The binder, a nanobody, covered a surface where a short helix lay beside strands and loops, mixing nonpolar side chains with a cluster of charged ones. That surface belonged to a putative pyridoxamine 5'-phosphate oxidase domain-containing protein from a Rhodospirillaceae bacterium. All structures and binding outcomes here were predicted by computation rather than measured.

Target sequence: MPDSDQSVTPGAMSETQLMKFLARGEVCRVSCLDDDGWPYAAPVWHAYEDGGLYLVGREEARWAHYMSRNPQVFACIDTVVEPNKVLIKGLAEIIETPNIGGKWVPIARRMATRYLGPDGPTYLEPTMNDPRWLIFIRPESIKTWTGNFSRLQ

Starting nanobody sequence: QVQLVESGGGLVQAGGSLRLSCAASGRISSNGYTGWFRQAPGKEREFVAVVKERDGSTDYAHSVKGRFTISRDNAKNTVYLQMNSLKPEDTAVYYCAVLEELDSIIRRQYWGQGTQVTVSS

This is the structural model for those sequences.
């Protein structure tokens, strides 16, 4: 493995490292409990704002319905190439039930920019008339780890 | 894997009509959104019209509502954009696209090569 002359010491992320990591387009793996108490997990876009995770879900999203009935959630955000992870234990708050044109819209546009690039909000337009949930995960704990062995960007 | 081929572009006088076609090869997901975007020189690409694969419902950008109609021929796996009452500001390269949404996020996007529409005054 090539040595990085800028390698990062493994361990918890600083606040600056955390904010930089969460501003990237890494997919969030959110989990919740289904109606039978089994874990249910889905890969979702996220926006880390206001001290927690915003999620925007299609009206039929099972994870949104489960979170509306049991707010205990866990989110994992990691990378394939870099050994970085963020683990969030939290409680889901239903900010908006499914609607068109609500508070979720500007959040979804910011998400689209992060995950799809500068043209993301344009590509999102065909989907904007489908009703969406807006859910906020309020963290009870955030655990982080970085062990990046390559040069930092 | 989906490939998209647009046709039907060309030069037309203001007030005229054109019909664009987008033939898809490959299966389009029922979670898909098939539609049209356009890009004029020096401008950002903008949404024009969409048909939702799930239920066939449609939507349009404000600037084309009432003048453009999107439709789908399932037998031919083809989406059409009927453009009526064309204006010089409709001049652009028109792109067919399929956006696949899974788990409330866009997972894949497919784009055609584009077809030029030029509306002369």
């Amino acid at each position: 493995m090539p040595d990085s002359d800028q390698s990062v010491t493994p361990g918890a992320m600083s606040e600056t490292q955390l904010m930089k990591f969460l501003a990237r387009g890494e997919v969030c793996r959110v989990s919740c409990l289904d109606d039978d108490g089994w874990p249910y997990a889905a890969p979702v876009w996220h926006a880390y704002e206001d001290g927690g995770l915003y999620l925007v879900g299609r009206e039929e999203a099972r994870w949104a319905h489960y979170m509306s009935r049991n707010p205990q959630v866990f989110a994992c955000i990691d990378t394939v190439v870099e050994p970085n992870k963020v683990l969030i234990k939290g409680l889901a708050e239903i900010i908006e039930t499914p609607n068109i044109g609500g508070k979720w819209v500007p959040i979804a546009r910011r998400m689209a920019t992060r995950y799809l690039g500068p043209d993301g909000p344009t590509y999102l337009e065909p989907t904007m008339n489908d009703p969406r949930w807006l859910i906020f995960i309020r963290p009870e704990s955030i655990k982080t780890w970085t062990g990046n062995f390559s040069r930092l960007q | 894997q989906v490939q998209l081929v647009e046709s039907g572009g060309g030069l037309v006088q203001a007030g005229g009509s054109l019909r664009l076609s987008c033939a898809a090869s490959g299966r389009i997901s029922s979670n898909g959104y098939t539609g049209w975007f356009r890009q004029a020189p020096g401008k950002e690409r903008e949404f024009v019209a969409v048909v939702k694969e799930r239920d066939g419902s449609t939507d349009y950008a404000h600037s084309v509502k009432g003048r453009f109609t999107i439709s789908r021929d399932n037998a031919k796996n083809t989406v059409y954009l009927q453009m009526n009452s064309l204006k010089p500001e409709d001049t652009a390269v028109y792109y067919c696209a399929v956006l696949e949404e899974l788990d409330s996020i866009i997972r894949r996007q497919y784009w055609g090569q584009g077809t030029q529409v030029t509306v002369s005054s």

Numbering ran sequentially along each chain, with no antibody numbering scheme. At the start, the binder's framework residues F37, F47 and W111 rested on the target helix around Y123 and P126. Its CDR1 and CDR2 faced the target's R58, E60, N129 and D130, while CDR3 reached across to P43, V44 and W45. Each trial applied its swaps to the parent sequence, the best design up to that point.

## Trial 1: positions 33 and 104

Y33→D with S104→Y scored below the parent sequence. In CDR1, Y33 had hydrogen-bonded to the target's R58 and D130 and lain against P126 and T127. Aspartate gave this up and put a negative charge near D130, a likely repulsion. In CDR3, Y104 reached the target's W45, V56, A108 and R132 but lost serine's hydrogen bond to the R58 backbone.

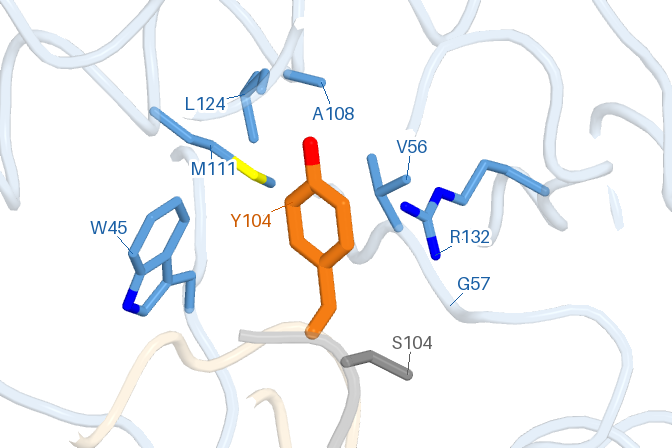
Binder swap S104→Y near the target's W45, V56, A108 and R132, with the old side chain gray, the new one orange and target residues blue. Here and below, any dashes link polar atoms that lie close in one sampled model; the description keeps to bonds found in a majority of the models.

## Trial 2: positions 52 and 105

K52→L and I105→Y were strongly disfavored by the calculation, which could not place the binder reliably. K52 in CDR2 had formed a salt bridge with the target's D130, which leucine cannot do. I105 in CDR3 had nestled against the target's V44 and W45, where a long, polar-tipped ring may have fitted poorly.

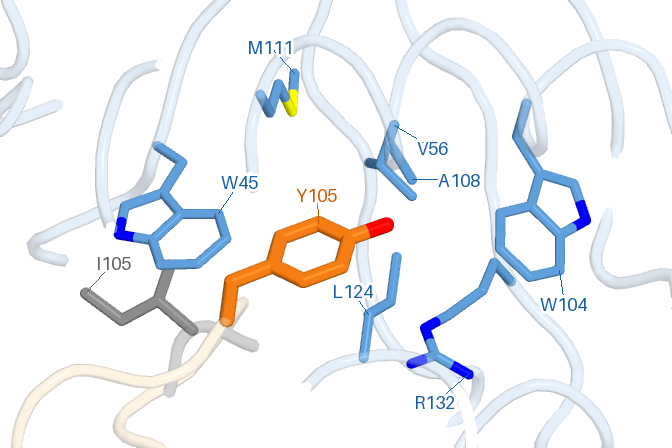
Binder swap I105→Y among the target's W45, V56, A108 and L124.

## Trial 3: positions 50, 99 and 104

With V50→L, L99→I and S104→N, computed binding fell sharply, and no dependable arrangement emerged. V50 in CDR2 and L99 in CDR3 had both touched the target's P126, while S104 had sat close against G57. Altered branching beside the helix or a bulkier residue at 104 could have been responsible.

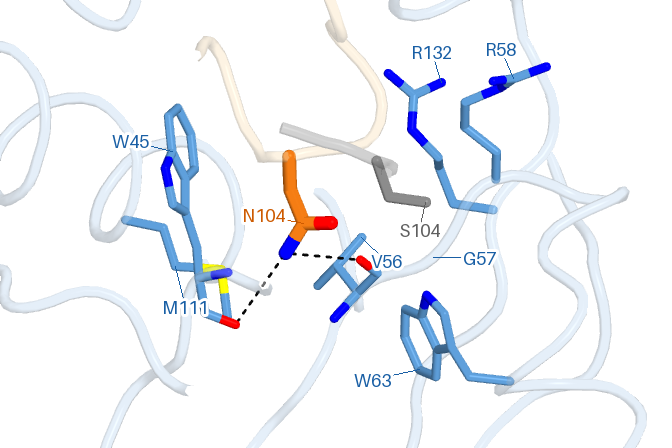
Binder swap S104→N beside the target's V56, G57 and R58.

## Trial 4: positions 104 and 105

S104→A with I105→L outperformed the parent sequence in silico, and both swaps were kept. Alanine gave up the hydrogen bond to the target's R58 backbone and only grazed W45, V56 and R58. Leucine stayed against W45 but left V44. The contacts did not explain the gain, though a small nonpolar residue next to a differently branched one may have settled more easily here.

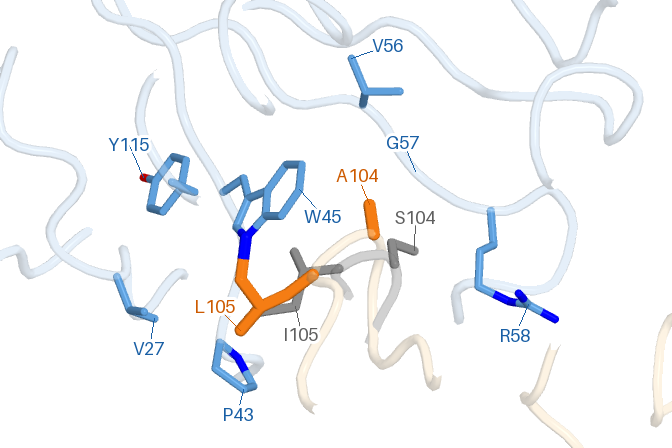
Binder swaps I105→L and S104→A near the target's W45, V56 and R58.

## Trial 5: positions 33 and 104

Y33→V and A104→K scored far below the parent sequence, leaving the binder's position uncertain. Valine could not reproduce tyrosine's hydrogen bonds to the target's R58 and D130. Lysine brought length and positive charge to a spot bordered by the target's W45, V56 and R58, probably an awkward match.

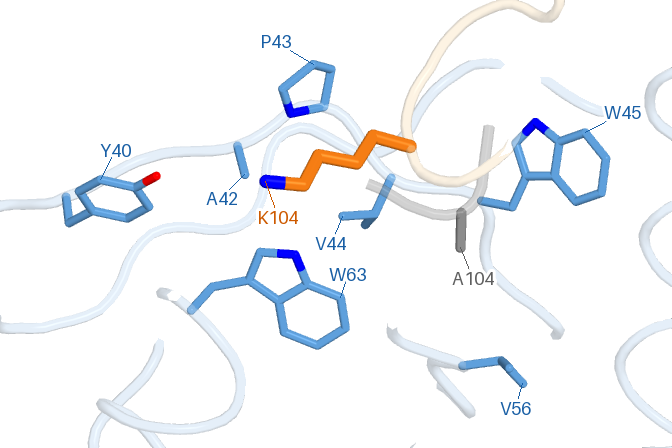
Binder swap A104→K, laid onto the earlier design's pose, near the target's V44, W45 and V56.

## Trial 6: positions 33 and 50

The modelled interface deteriorated badly with Y33→K and V50→W, and no trustworthy complex was obtained. Lysine might have paired with the target's D130, but it replaced a hydrogen-bond partner of R58 with a like charge. Tryptophan may have been too large for valine's place against the target's P126.

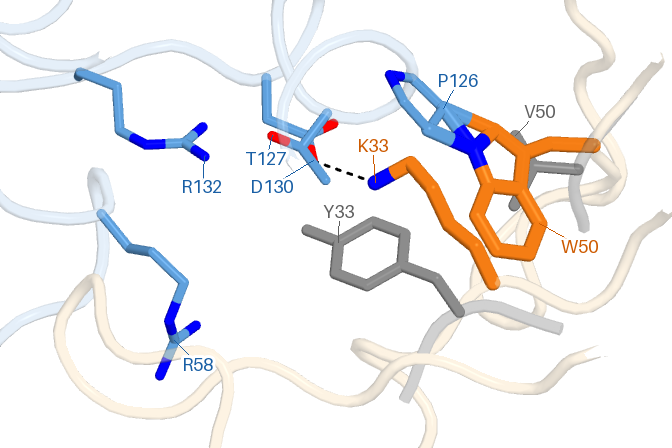
Binder swaps Y33→K and V50→W with the target's R58, P126, T127 and D130.

## Trial 7: positions 54 and 99

R54→L with L99→F underperformed in silico. Leucine at 54 in CDR2 removed a positive charge from near the target's R58 but found no lasting partner. F99 only brushed the target's Y123, whereas leucine had rested on P126. The salt bridge from binder E101 to target R132 also disappeared, and these losses plausibly outweighed any relief of repulsion.

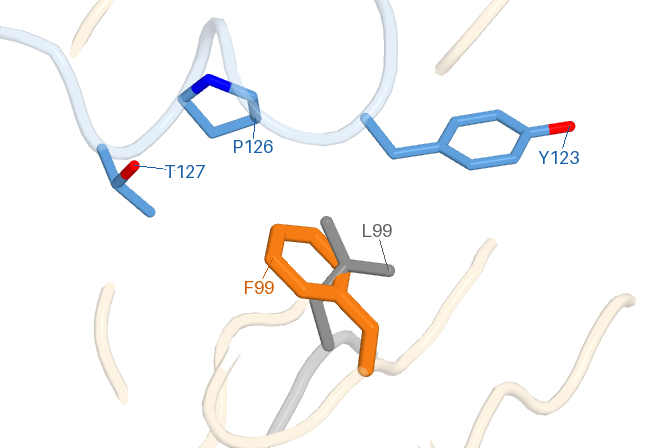
Binder swap L99→F beside the target's Y123, P126 and T127.

## Trial 8: positions 50 and 102

Computed binding dropped steeply for V50→L and L102→R, with no reliable placement. Leucine again replaced the valine facing the target's P126 and may have had an unsuitable shape. L102 in CDR3 had only skimmed the target's P43, but arginine added positive charge to a loop running past the target's R58.

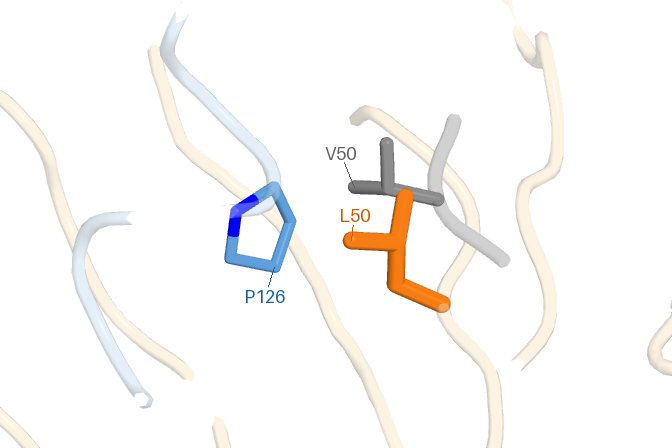
Binder swap V50→L facing the target's P126.

## Trial 9: positions 33, 101 and 105

The calculation heavily disfavored Y33→D, E101→Y and L105→R, and left the binding geometry unresolved. E101 in CDR3 had formed salt bridges with the target's R58 and R132, which tyrosine could not replace. Aspartate at 33 risked repelling the target's D130, and arginine put a charge where leucine had met W45. Any of these could have contributed.

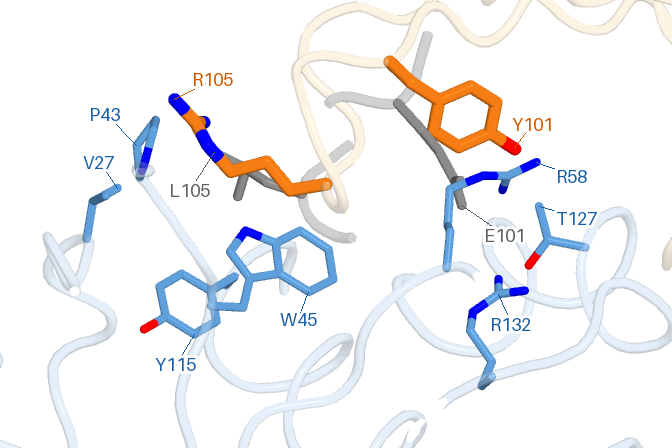
Binder swaps L105→R and E101→Y near the target's W45, R58 and R132.

## Trial 10: positions 104 and 105

A104→G with L105→F lowered computed binding. Phenylalanine spread over the target's V44, W45 and V56, while glycine made only glancing contact with R58 and R132. Binder E101 lost its salt bridge to the target's R132. The larger ring or the more flexible glycine may have shifted CDR3, and the broader nonpolar contact did not compensate.

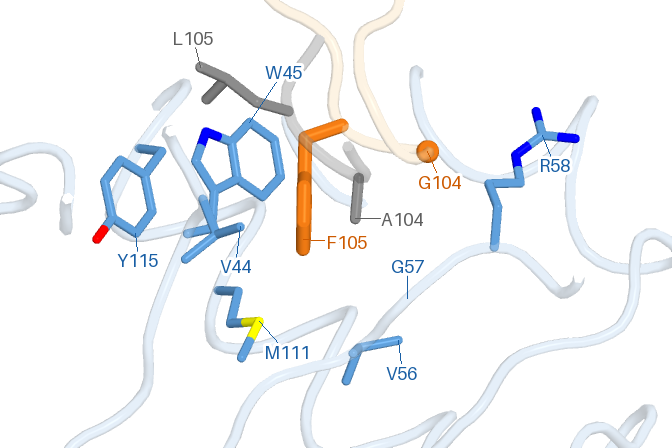
Binder swaps L105→F and A104→G beside the target's V44, W45, V56 and R58.

## Trial 11: positions 52 and 103

K52→T and D103→I scored well below the parent sequence and gave no credible docked structure. As in trial 2, the binder lost the lysine that paired with the target's D130. Isoleucine also replaced a small charged CDR3 residue lying against the target's A42, so the lost salt bridge was only one possible cause.

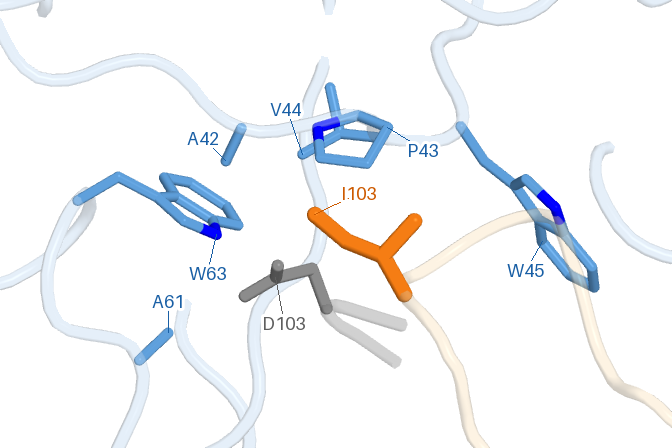
Binder swap D103→I, laid onto the earlier design's pose, near the target's A42, P43 and W63.

## Trial 12: positions 33 and 102

The modelled interface improved with Y33→H and L102→D, and the pair was carried forward. Histidine kept a ring against the target's T127, although tyrosine's hydrogen bonds to R58 and D130 were gone. D102 made a backbone hydrogen bond with the target's R58, while binder E101 lost its salt bridge to that arginine. An extra acid near R58 may have helped, but neither swap was tested alone.

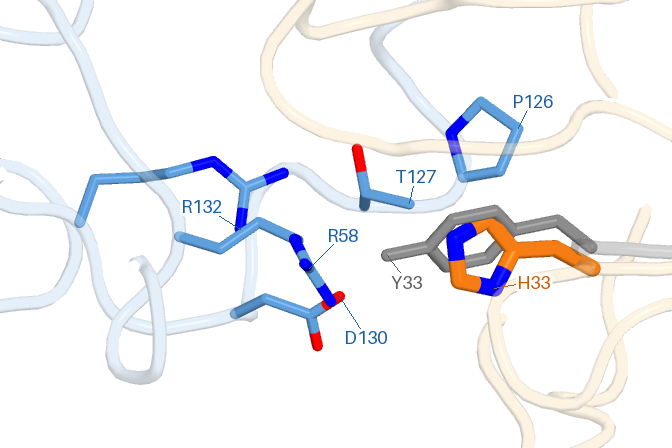
Binder swap Y33→H among the target's R58, T127 and D130.

## Trial 13: positions 59 and 106

D59→G with I106→F underperformed by a wide margin in silico. Glycine removed the CDR2 hydrogen bond to the target's N129. F106 kept isoleucine's contacts with the target's W45, L116, Y123 and L124 and added T127, and binder H33 gained a hydrogen bond to D130. However, binder L99, D102 and D103 lost contacts with the target's Y123, R58 and P43, respectively, suggesting that CDR3 had been displaced.

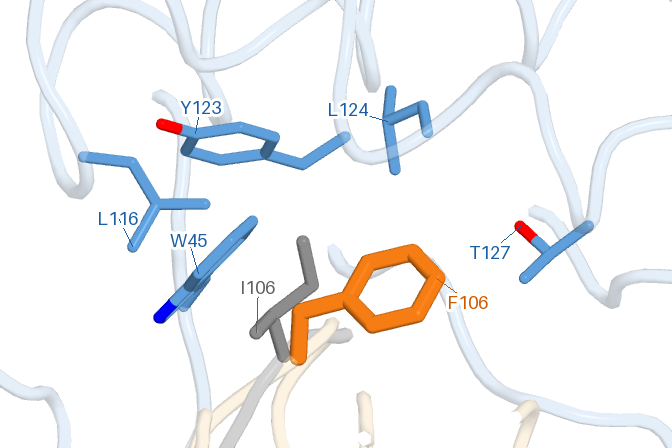
Binder swap I106→F among the target's W45, L116, Y123, L124 and T127.

## Trial 14: positions 32 and 50

G32→S and V50→F were favored by the calculation and entered the parent sequence. Position 32 in CDR1 made no persistent target contact before or after. F50 lay against the target's P126, as valine had. Binder L99 shifted from the target's Y123 to P126, and H33 hydrogen-bonded to D130. A flat ring may have suited proline better than branched leucine or bulkier tryptophan, though serine could also have helped by steadying CDR1.

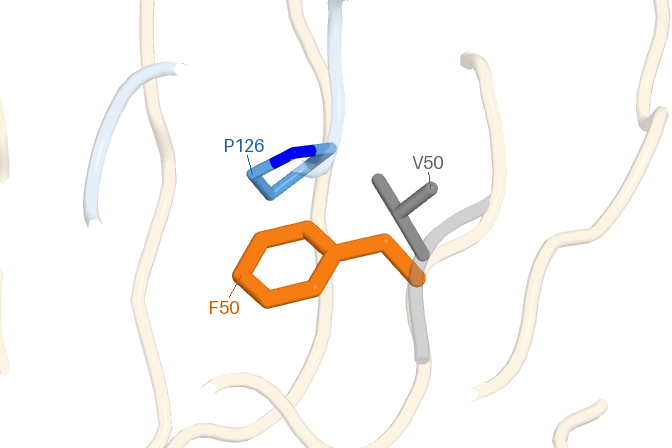
Binder swap V50→F against the target's P126.

## Trial 15: positions 103 and 105

Computed binding went far down with D103→H and L105→R. Histidine touched the target's W63 and formed a backbone-to-backbone hydrogen bond with R58, but lost aspartate's hydrogen bond to W63 and its contacts with A42 and P43. Leucine had by now settled among the target's W45, V56, A108 and L124. Arginine met only P43 and W45, probably because its charge was ill suited to that nonpolar pocket.

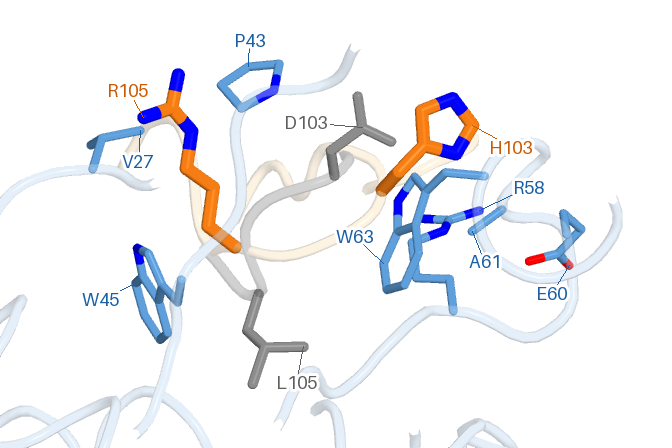
Binder swaps D103→H and L105→R near the target's P43, W45, R58 and W63.

## Trial 16: positions 34, 55 and 107

T34→I, D55→N and R107→L together scored above the parent sequence and were retained. These positions, in CDR1, CDR2 and CDR3 respectively, had no sustained contact with the target before or after. Binder N31 newly touched the target's R58. An indirect effect on loop shape was possible, but the contacts offered little explanation.

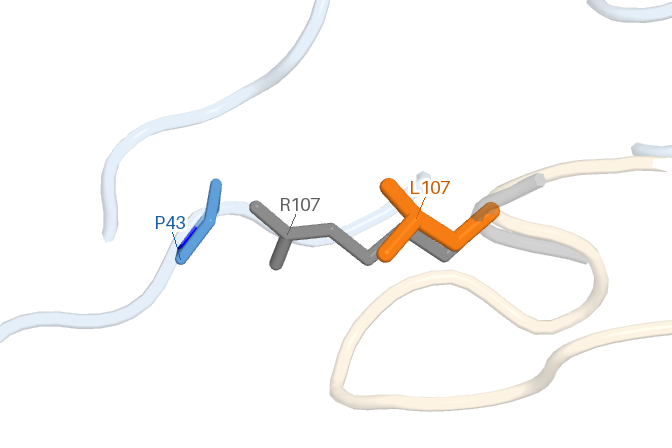
Binder swap R107→L with the target's P43.

## The best design

The trial 16 design was the overall best, scoring far above the start with a confidently predicted interface. It carried G32→S, Y33→H, T34→I, V50→F, D55→N, L102→D, S104→A, I105→L and R107→L.

Final sequence: QVQLVESGGGLVQAGGSLRLSCAASGRISSNSHIGWFRQAPGKEREFVAFVKERNGSTDYAHSVKGRFTISRDNAKNTVYLQMNSLKPEDTAVYYCAVLEEDDALILRQYWGQGTQVTVSS

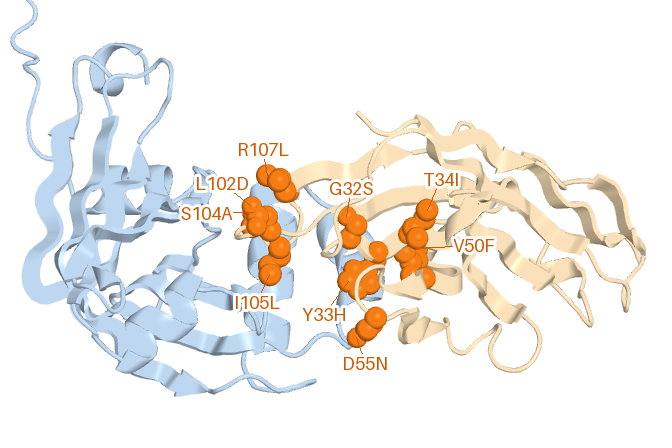
The final complex, with the target pale blue, the binder pale orange and side chains that differ from the start as orange spheres.

## What the target wanted

The predictions favored aromatic and nonpolar cover for the target helix around Y123 and P126, supplied by binder F37, F47, F50, L99 and W111. Around the target's W45, they favored a small alanine at 104 followed by aliphatic L105 and I106.

The polar edge called for complementary partners. In the final model, binder E101 and D102 formed salt bridges with the target's R132 and R58, respectively. Binder K52 and H33 engaged D130, R54 paired with E60, D59 hydrogen-bonded to N129, and D103 to W63.

Designs fared worse in the calculation with aspartate, valine or lysine at 33, leucine or tryptophan at 50, glycine or large residues at 104, arginine at 102 or 105, or aromatic rings at 99, 105 or 106. They also fell when K52, R54, D59, E101 or D103 was replaced. Because every trial combined swaps, these preferences remained inferences about individual positions.